# Reading a minibinder's interface with a carboxylesterase

The surface this binder covers is a stretch of largely hydrophobic strand, flanked by helices and loops that mix aromatic, aliphatic and charged side chains. It belongs to a carboxylesterase family protein from Cohnella rhizosphaerae, and the design set against it is a 64-residue minibinder.

Target sequence: MLFQPVVEAATLPVEPLEAVRAGAAGGVALLVGTNRDEGEYFIRPGSAPMPMEGAILGVELMTDIADAATLVRSYPHTAQGQADIMTDLFFWRAAVRLAHAQVGHAPVWMYRFDWTSSAHPSLARAVHTREIAFVFGSLQVLERQLGVTLEQDAARLSGEMQAAWLAFAKAGSPDSAKLAWPAYGDPERTTMIFGEAGASAAVADPAAAKRALLGL

Starting binder sequence: GDFYYFSIGDGFAELYLDKEAIKELIKELEEEGDDSEEVKNFLNFLREALEDSDNERVLIVFFH

At the start, the binder's second strand pairs with the target's strand, with backbone hydrogen bonds running from binder Leu59 and Val61 to target Ala29 and Leu31. The binder's second helix lies across target Phe136, Val141, Trp165 and Leu166, and its C-terminal tail reaches target His128 and Glu131.

All structures and binding effects here are computed with a model, not measured. Each candidate is built from, and compared with, the working design, meaning the best binder up to that point.

## Candidate 1: E38F and N41L

Upon the substitutions E38F and N41L, the complex is predicted to form about as readily as before. In the binder's second helix, Glu38 rests against target Val141, whereas Phe38 reaches target Ile132 and Phe136. Binder Asn41 hydrogen-bonds to the backbone of target Gly137, which leucine's side chain cannot do, and Leu41 leans on target Ser138 instead. New hydrophobic contact may offset the lost bond, but the effects cannot be separated. Neither substitution is kept.

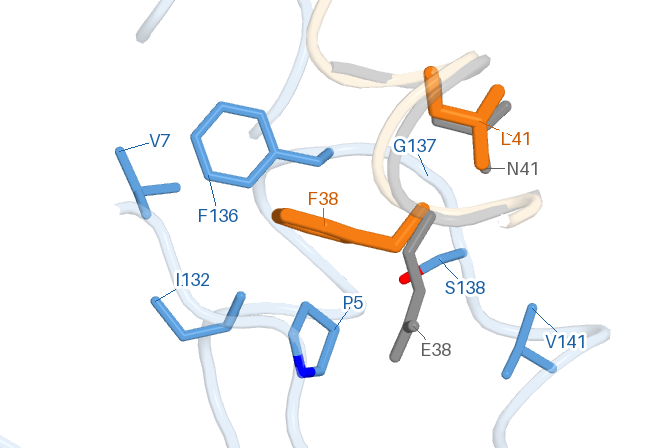
E38F and N41L near target Ile132, Phe136, Gly137, Ser138 and Val141, with old side chains in gray, new ones in orange and target residues in blue. Only one of the repeated predictions is pictured each time, with dashes for its possible hydrogen bonds; the discussion ignores those that don't recur across predictions.

## Candidate 2: I8L

Relative to the working design, I8L makes the modelled interaction neither stronger nor weaker. Ile8, in a binder loop, only grazes target Ile132, and leucine finds no lasting partner. There seems to be little contact to lose, and Ile8 stays.

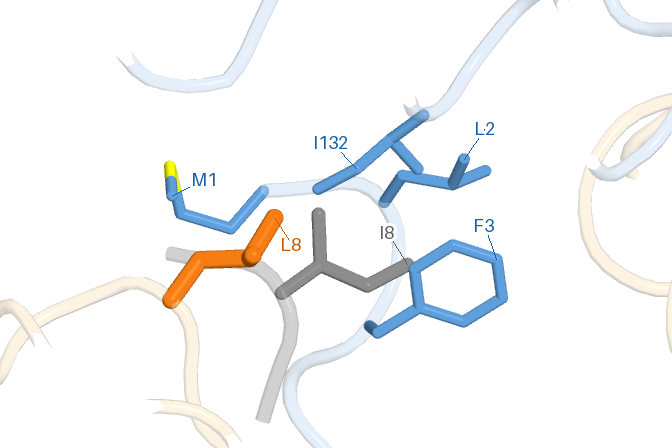
I8L with target Met1, Leu2, Phe3 and Ile132.

## Candidate 3: H64S

Variant H64S has a far higher predicted affinity than the working design. His64, the binder's last residue, lies against target His128 and Ile132, hydrogen-bonds to Glu131, and has a backbone hydrogen bond to His128. Serine keeps the link to target Glu131 and bonds to the backbone of target Thr129. The binder also settles differently, bringing its Phe62 onto target Phe136.

A small hydroxyl probably fits this polar site better than a bulky ring, letting the neighboring residues seat well. H64S enters the working design.

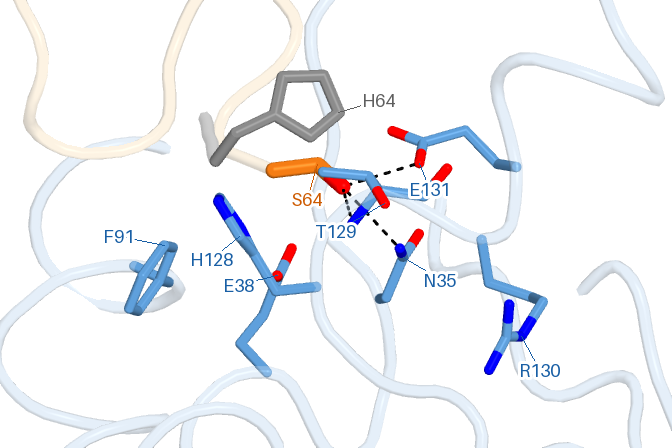
H64S among target Asn35, Glu38, His128, Thr129 and Glu131.

## Candidate 4: A21Y and E37I

With A21Y and E37I in place, the binder is predicted to underperform the working design by a wide margin. Position 21, in the binder's first helix, makes no consistent target contact as either residue. In the second helix, Glu37 touches target Val141 and forms a salt bridge with Arg144, while Ile37 meets target Gln140 and Val141 without the bridge. The binder moves, losing the bond from its Asn41 to target Ser138 and the contact of its Arg57 with target Val28.

Either a bulky tyrosine or a beta-branched isoleucine could disturb the binder's helices, so neither takes the blame alone. Both are dropped.

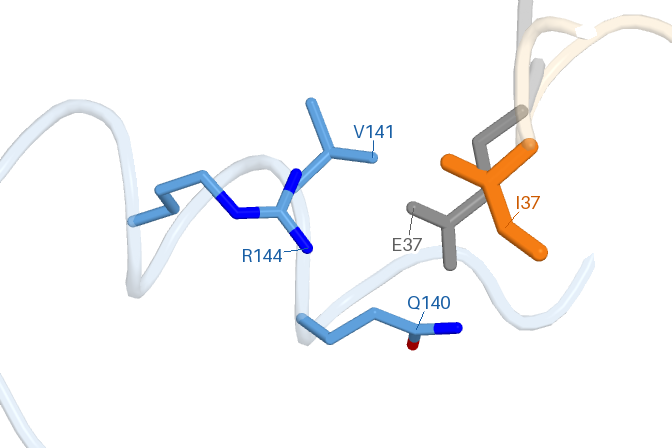
E37I beside target Gln140, Val141 and Arg144.

## Candidate 5: N41E

N41E is a probable impairment, and the predicted loss is large. Binder Asn41 now hydrogen-bonds to target Ser138 as well as to the backbone of Gly137. With glutamate, the binder cannot be placed reliably, so there are no new contacts to interpret. One possibility is that a negative charge is unwelcome near the oxygen atoms of this turn in the target. Asn41 is retained.

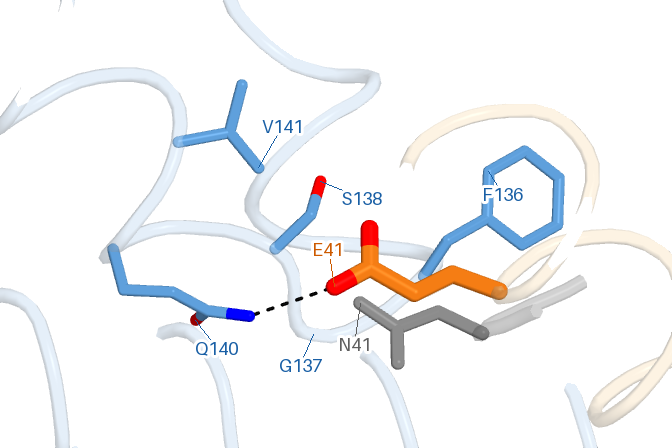
N41E with target Phe136, Gly137, Ser138, Gln140 and Val141.

## Candidate 6: E14A

Upon E14A, the complex is expected to form more readily. Neither glutamate nor alanine at this position in the binder's first strand holds a contact with the target. The binder does reposition, so that its Phe42 meets target Phe3 and its Glu56 meets target Ala171 and Gly172. The benefit appears indirect, since contacts at position 14 do not explain it. E14A is carried forward.

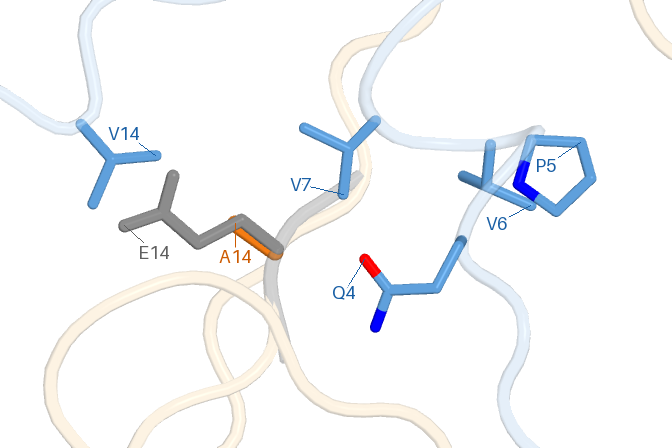
E14A with target Gln4, Pro5, Val6, Val7 and Val14.

## Candidate 7: A49T

Relative to the working design, A49T makes the predicted interaction much weaker. Ala49, in the binder's second helix, sits lightly against target Leu166, Ala169 and Lys170. Threonine presses on target Ala169, and although binder Phe63 gains contact with target Thr34, binder Arg57 loses its hydrogen bonds to the backbone of target Gly26 and Ala29.

The likely lesson is that a light contact can mark a tight space, where a branched side chain strains the nearby strand pairing. Ala49 stays.

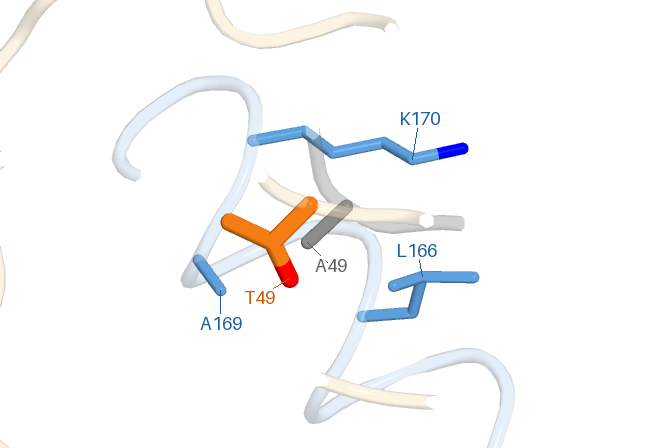
A49T facing target Leu166, Ala169 and Lys170.

## Candidate 8: D54Q and E56P

The variant carrying D54Q and E56P has a higher computed affinity than the working design. Both positions lie in the loop leading into the binder's second strand. Gln54 preserves aspartate's backbone bond with target Lys170 and adds contact with Ala171. Pro56 covers target Ala171 and Gly172, as glutamate does, and also reaches Lys170. Farther away, binder Ser64 gains a backbone hydrogen bond to target His128.

Proline may stiffen the loop, and shedding negative charge may suit the carbonyl-rich end of the target helix. The credit belongs to the pair, and both join the working design.

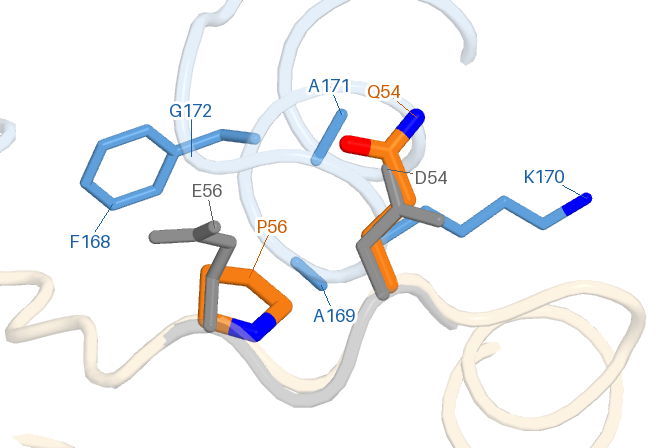
D54Q and E56P along target Phe168, Ala169, Lys170, Ala171 and Gly172.

## Candidate 9: G11L

With G11L in place, the binder matches the working design in predicted binding. Gly11, in a binder loop, has no regular target partner, while leucine reaches target Phe91. The hydrophobic gain may be small, or offset by losing glycine's backbone freedom. G11L is not adopted.

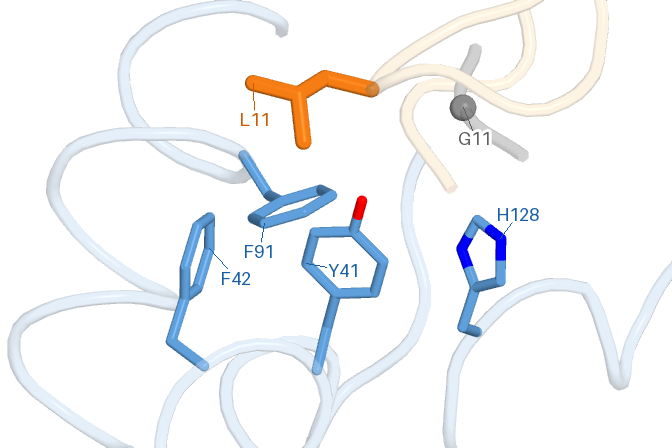
G11L near target Tyr41, Phe42, Phe91 and His128.

## Candidate 10: E37Q and E48K

E37Q with E48K is predicted to be a wash. In the binder's second helix, Gln37 keeps the contact with target Val141 but gives up the salt bridge to Arg144. Lys48 lies against target Leu166 just as Glu48 does, presumably through the hydrocarbon stem they share. Unless the substitutions compensate for each other, the bridge matters little, so its loss alone is an unlikely explanation for candidate 4. Both glutamates remain.

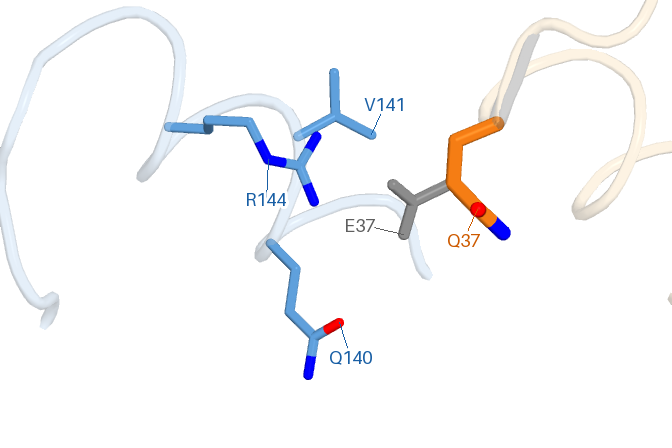
E37Q beside target Gln140, Val141 and Arg144.

## Candidate 11: N41K

Upon N41K, the modelled complex forms about as readily as before. Lysine replaces asparagine's hydrogen bonds to target Gly137 and Ser138 with simple packing. Elsewhere, binder Leu15 meets target Phe3, binder Val39 and Phe42 meet target Leu2, and the salt bridge to target Arg144 disappears.

Lysine is tolerated here, as is leucine alongside E38F, which suggests that glutamate's problem is its negative charge more than its size or any lost bonds. The working design keeps Asn41.

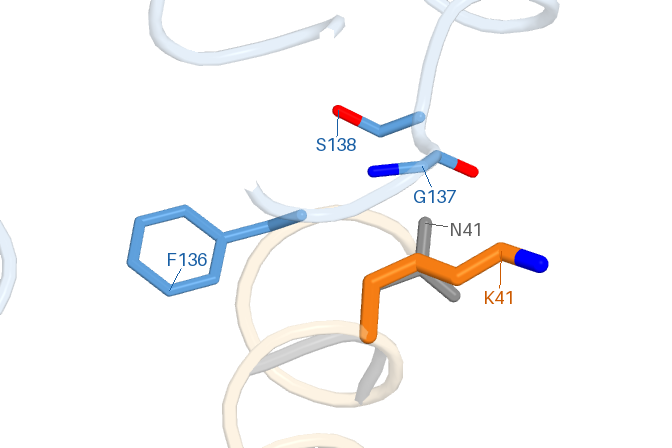
N41K against target Phe136, Gly137 and Ser138.

## Candidate 12: G9N and F45W

Relative to the working design, G9N and F45W leave the predicted interaction about equally strong. In a binder loop, Asn9 brushes target Val6 and Ala9, where glycine has no persistent contact. In the second helix, Trp45 retains phenylalanine's partners, target Phe136, Trp165 and Leu166, and adds Ala169. Phenylalanine may already cover the useful part of this hydrophobic patch. Neither substitution is kept.

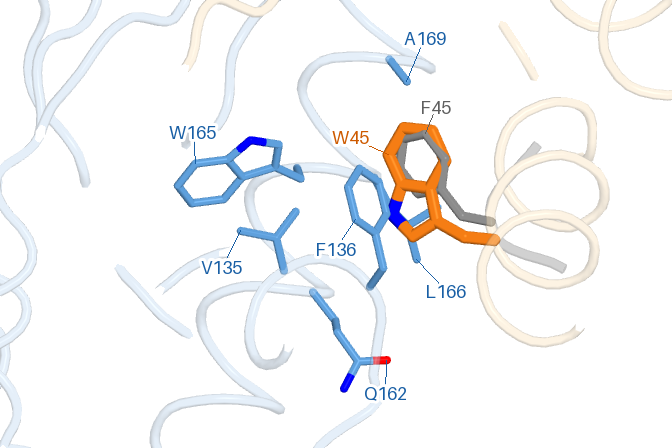
F45W among target Phe136, Trp165, Leu166 and Ala169.

## Candidate 13: I60L

Variant I60L has a predicted affinity similar to that of the working design. Ile60, on the binder's second strand, nestles against target Trp165 and Phe168. Leucine keeps both and adds target Leu31 as the binder adjusts its position. The site seems to accept either aliphatic shape, and Ile60 stays.

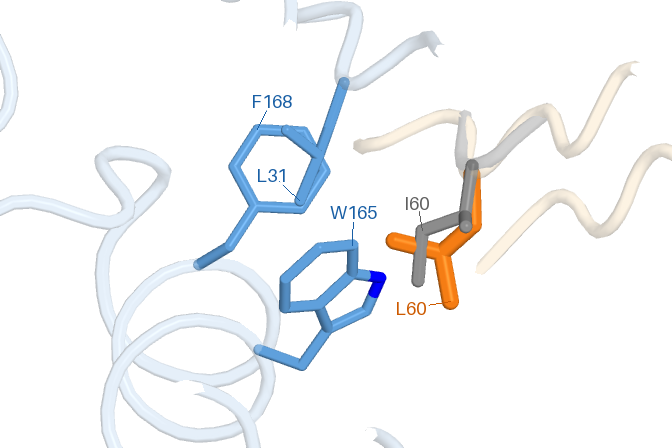
I60L with target Leu31, Trp165 and Phe168.

## Candidate 14: E51Q

With E51Q in place, the binder is expected to perform on a par with the working design. Both residues at this binder loop position make a backbone hydrogen bond to target Lys170. A bond made through the backbone plausibly depends little on side-chain charge. Glu51 remains.

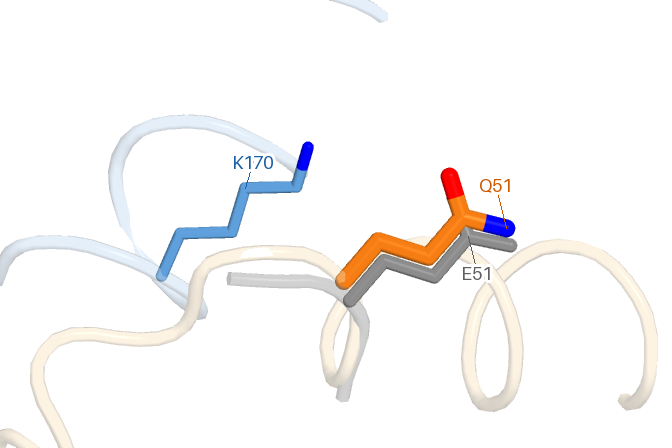
E51Q next to target Lys170.

## Candidate 15: I8T

I8T is a probable wash in the computed comparison. Binder Ile8 now skims target Thr129, and the smaller, more polar threonine makes no sustained contact. Together with I8L, this suggests that the loop position contributes little to the interface. I8T is set aside.

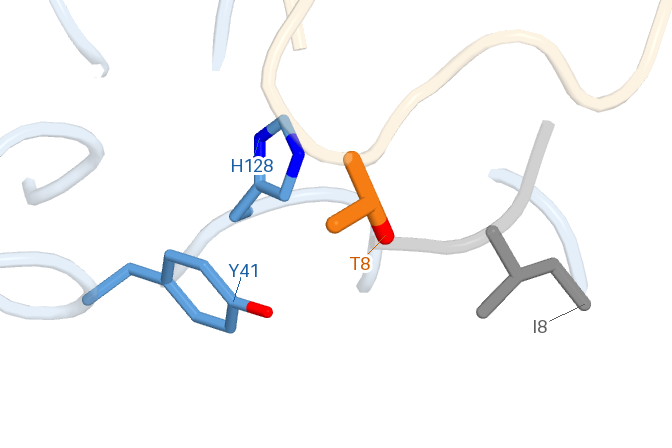
I8T near target Tyr41 and His128, with the earlier binder superimposed on the new pose.

## Candidate 16: F6W

Upon F6W, the complex is predicted to form about as readily as with the working design. Phe6, in a binder loop, does not consistently engage the target. Tryptophan makes glancing contact with target Phe3, while binder Phe63 loses touch with target Phe91. The larger ring apparently finds little to bury itself against, and Phe6 stays.

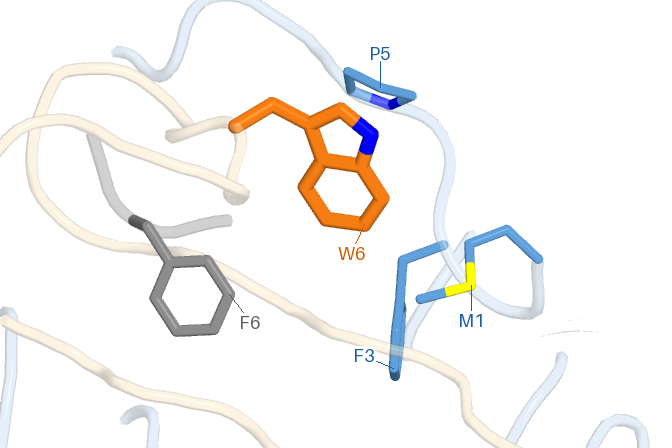
F6W near target Met1, Phe3 and Pro5, with the earlier binder superimposed on the new pose.

## Candidate 17: S7K and L59A

Relative to the working design, S7K and L59A make the modelled interaction neither stronger nor weaker. Binder loop position 7 has no stable target partner as serine or lysine. On the second strand, Ala59 loses leucine's contact with target Leu30 but keeps the backbone bonds with target Ala29 and Leu31. Strand pairing therefore seems to matter more here than the side chain. Neither substitution is adopted.

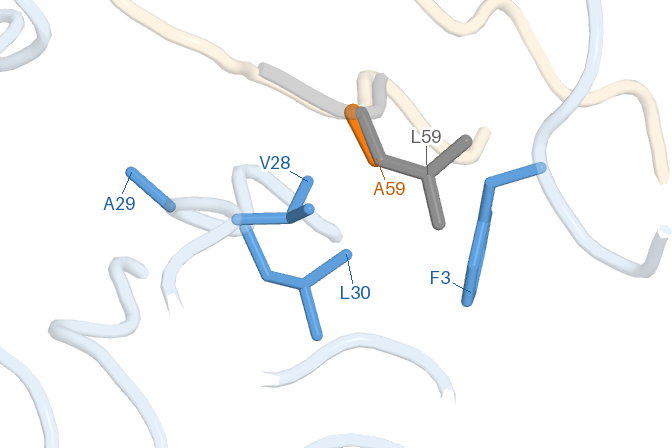
L59A beside target Phe3, Val28, Ala29 and Leu30.

## The resulting design

The best design is candidate 8, which carries E14A, D54Q, E56P and H64S. It is predicted to bind far better than the starting design, and its interface is modelled with confidence.

Final binder sequence: GDFYYFSIGDGFAALYLDKEAIKELIKELEEEGDDSEEVKNFLNFLREALEDSQNPRVLIVFFS

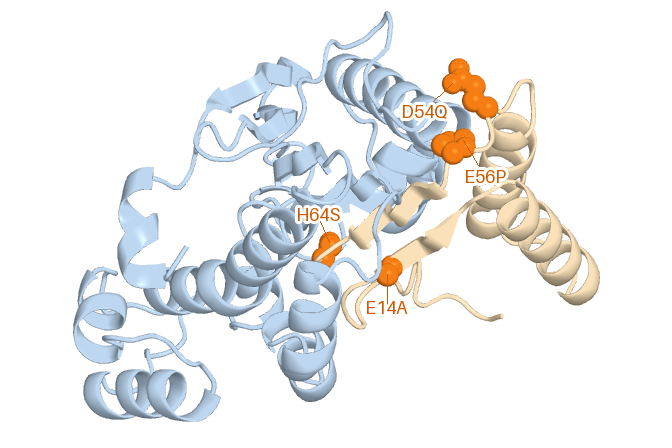
The whole final complex, with the target in pale blue, the binder in pale orange and the side chains that differ from the start as orange spheres.

## What this target wants from a binder

The predictions favor a binder whose residues 57 to 63 pair, backbone to backbone, with target Ala29, Leu31 and Gly33. Hydrophobic side chains flank that pairing: binder Ile60, Phe62, Phe42 and Phe45 cover the patch around target Phe136, Trp165 and Phe168, while binder Val61 and Phe63 face target Val32 and Leu98. Their importance is inferred mainly from contacts. Leucine serves equally well at position 60, and tryptophan appears acceptable at 45.

At the ends of this segment, the predictions favor a small hydrogen-bonding serine at binder position 64, among target Asn35, Glu38, Thr129 and Glu131, and the uncharged Gln54 and Pro56 pair against target Lys170 to Gly172. They also prefer alanine to glutamate at binder position 14, for reasons that remain unclear.

The binder changes to avoid are added bulk such as threonine at 49, negative charge at 41, and the combination of A21Y with E37I. Larger side chains in the binder's N-terminal loop bring no clear predicted gain, even when they add a contact.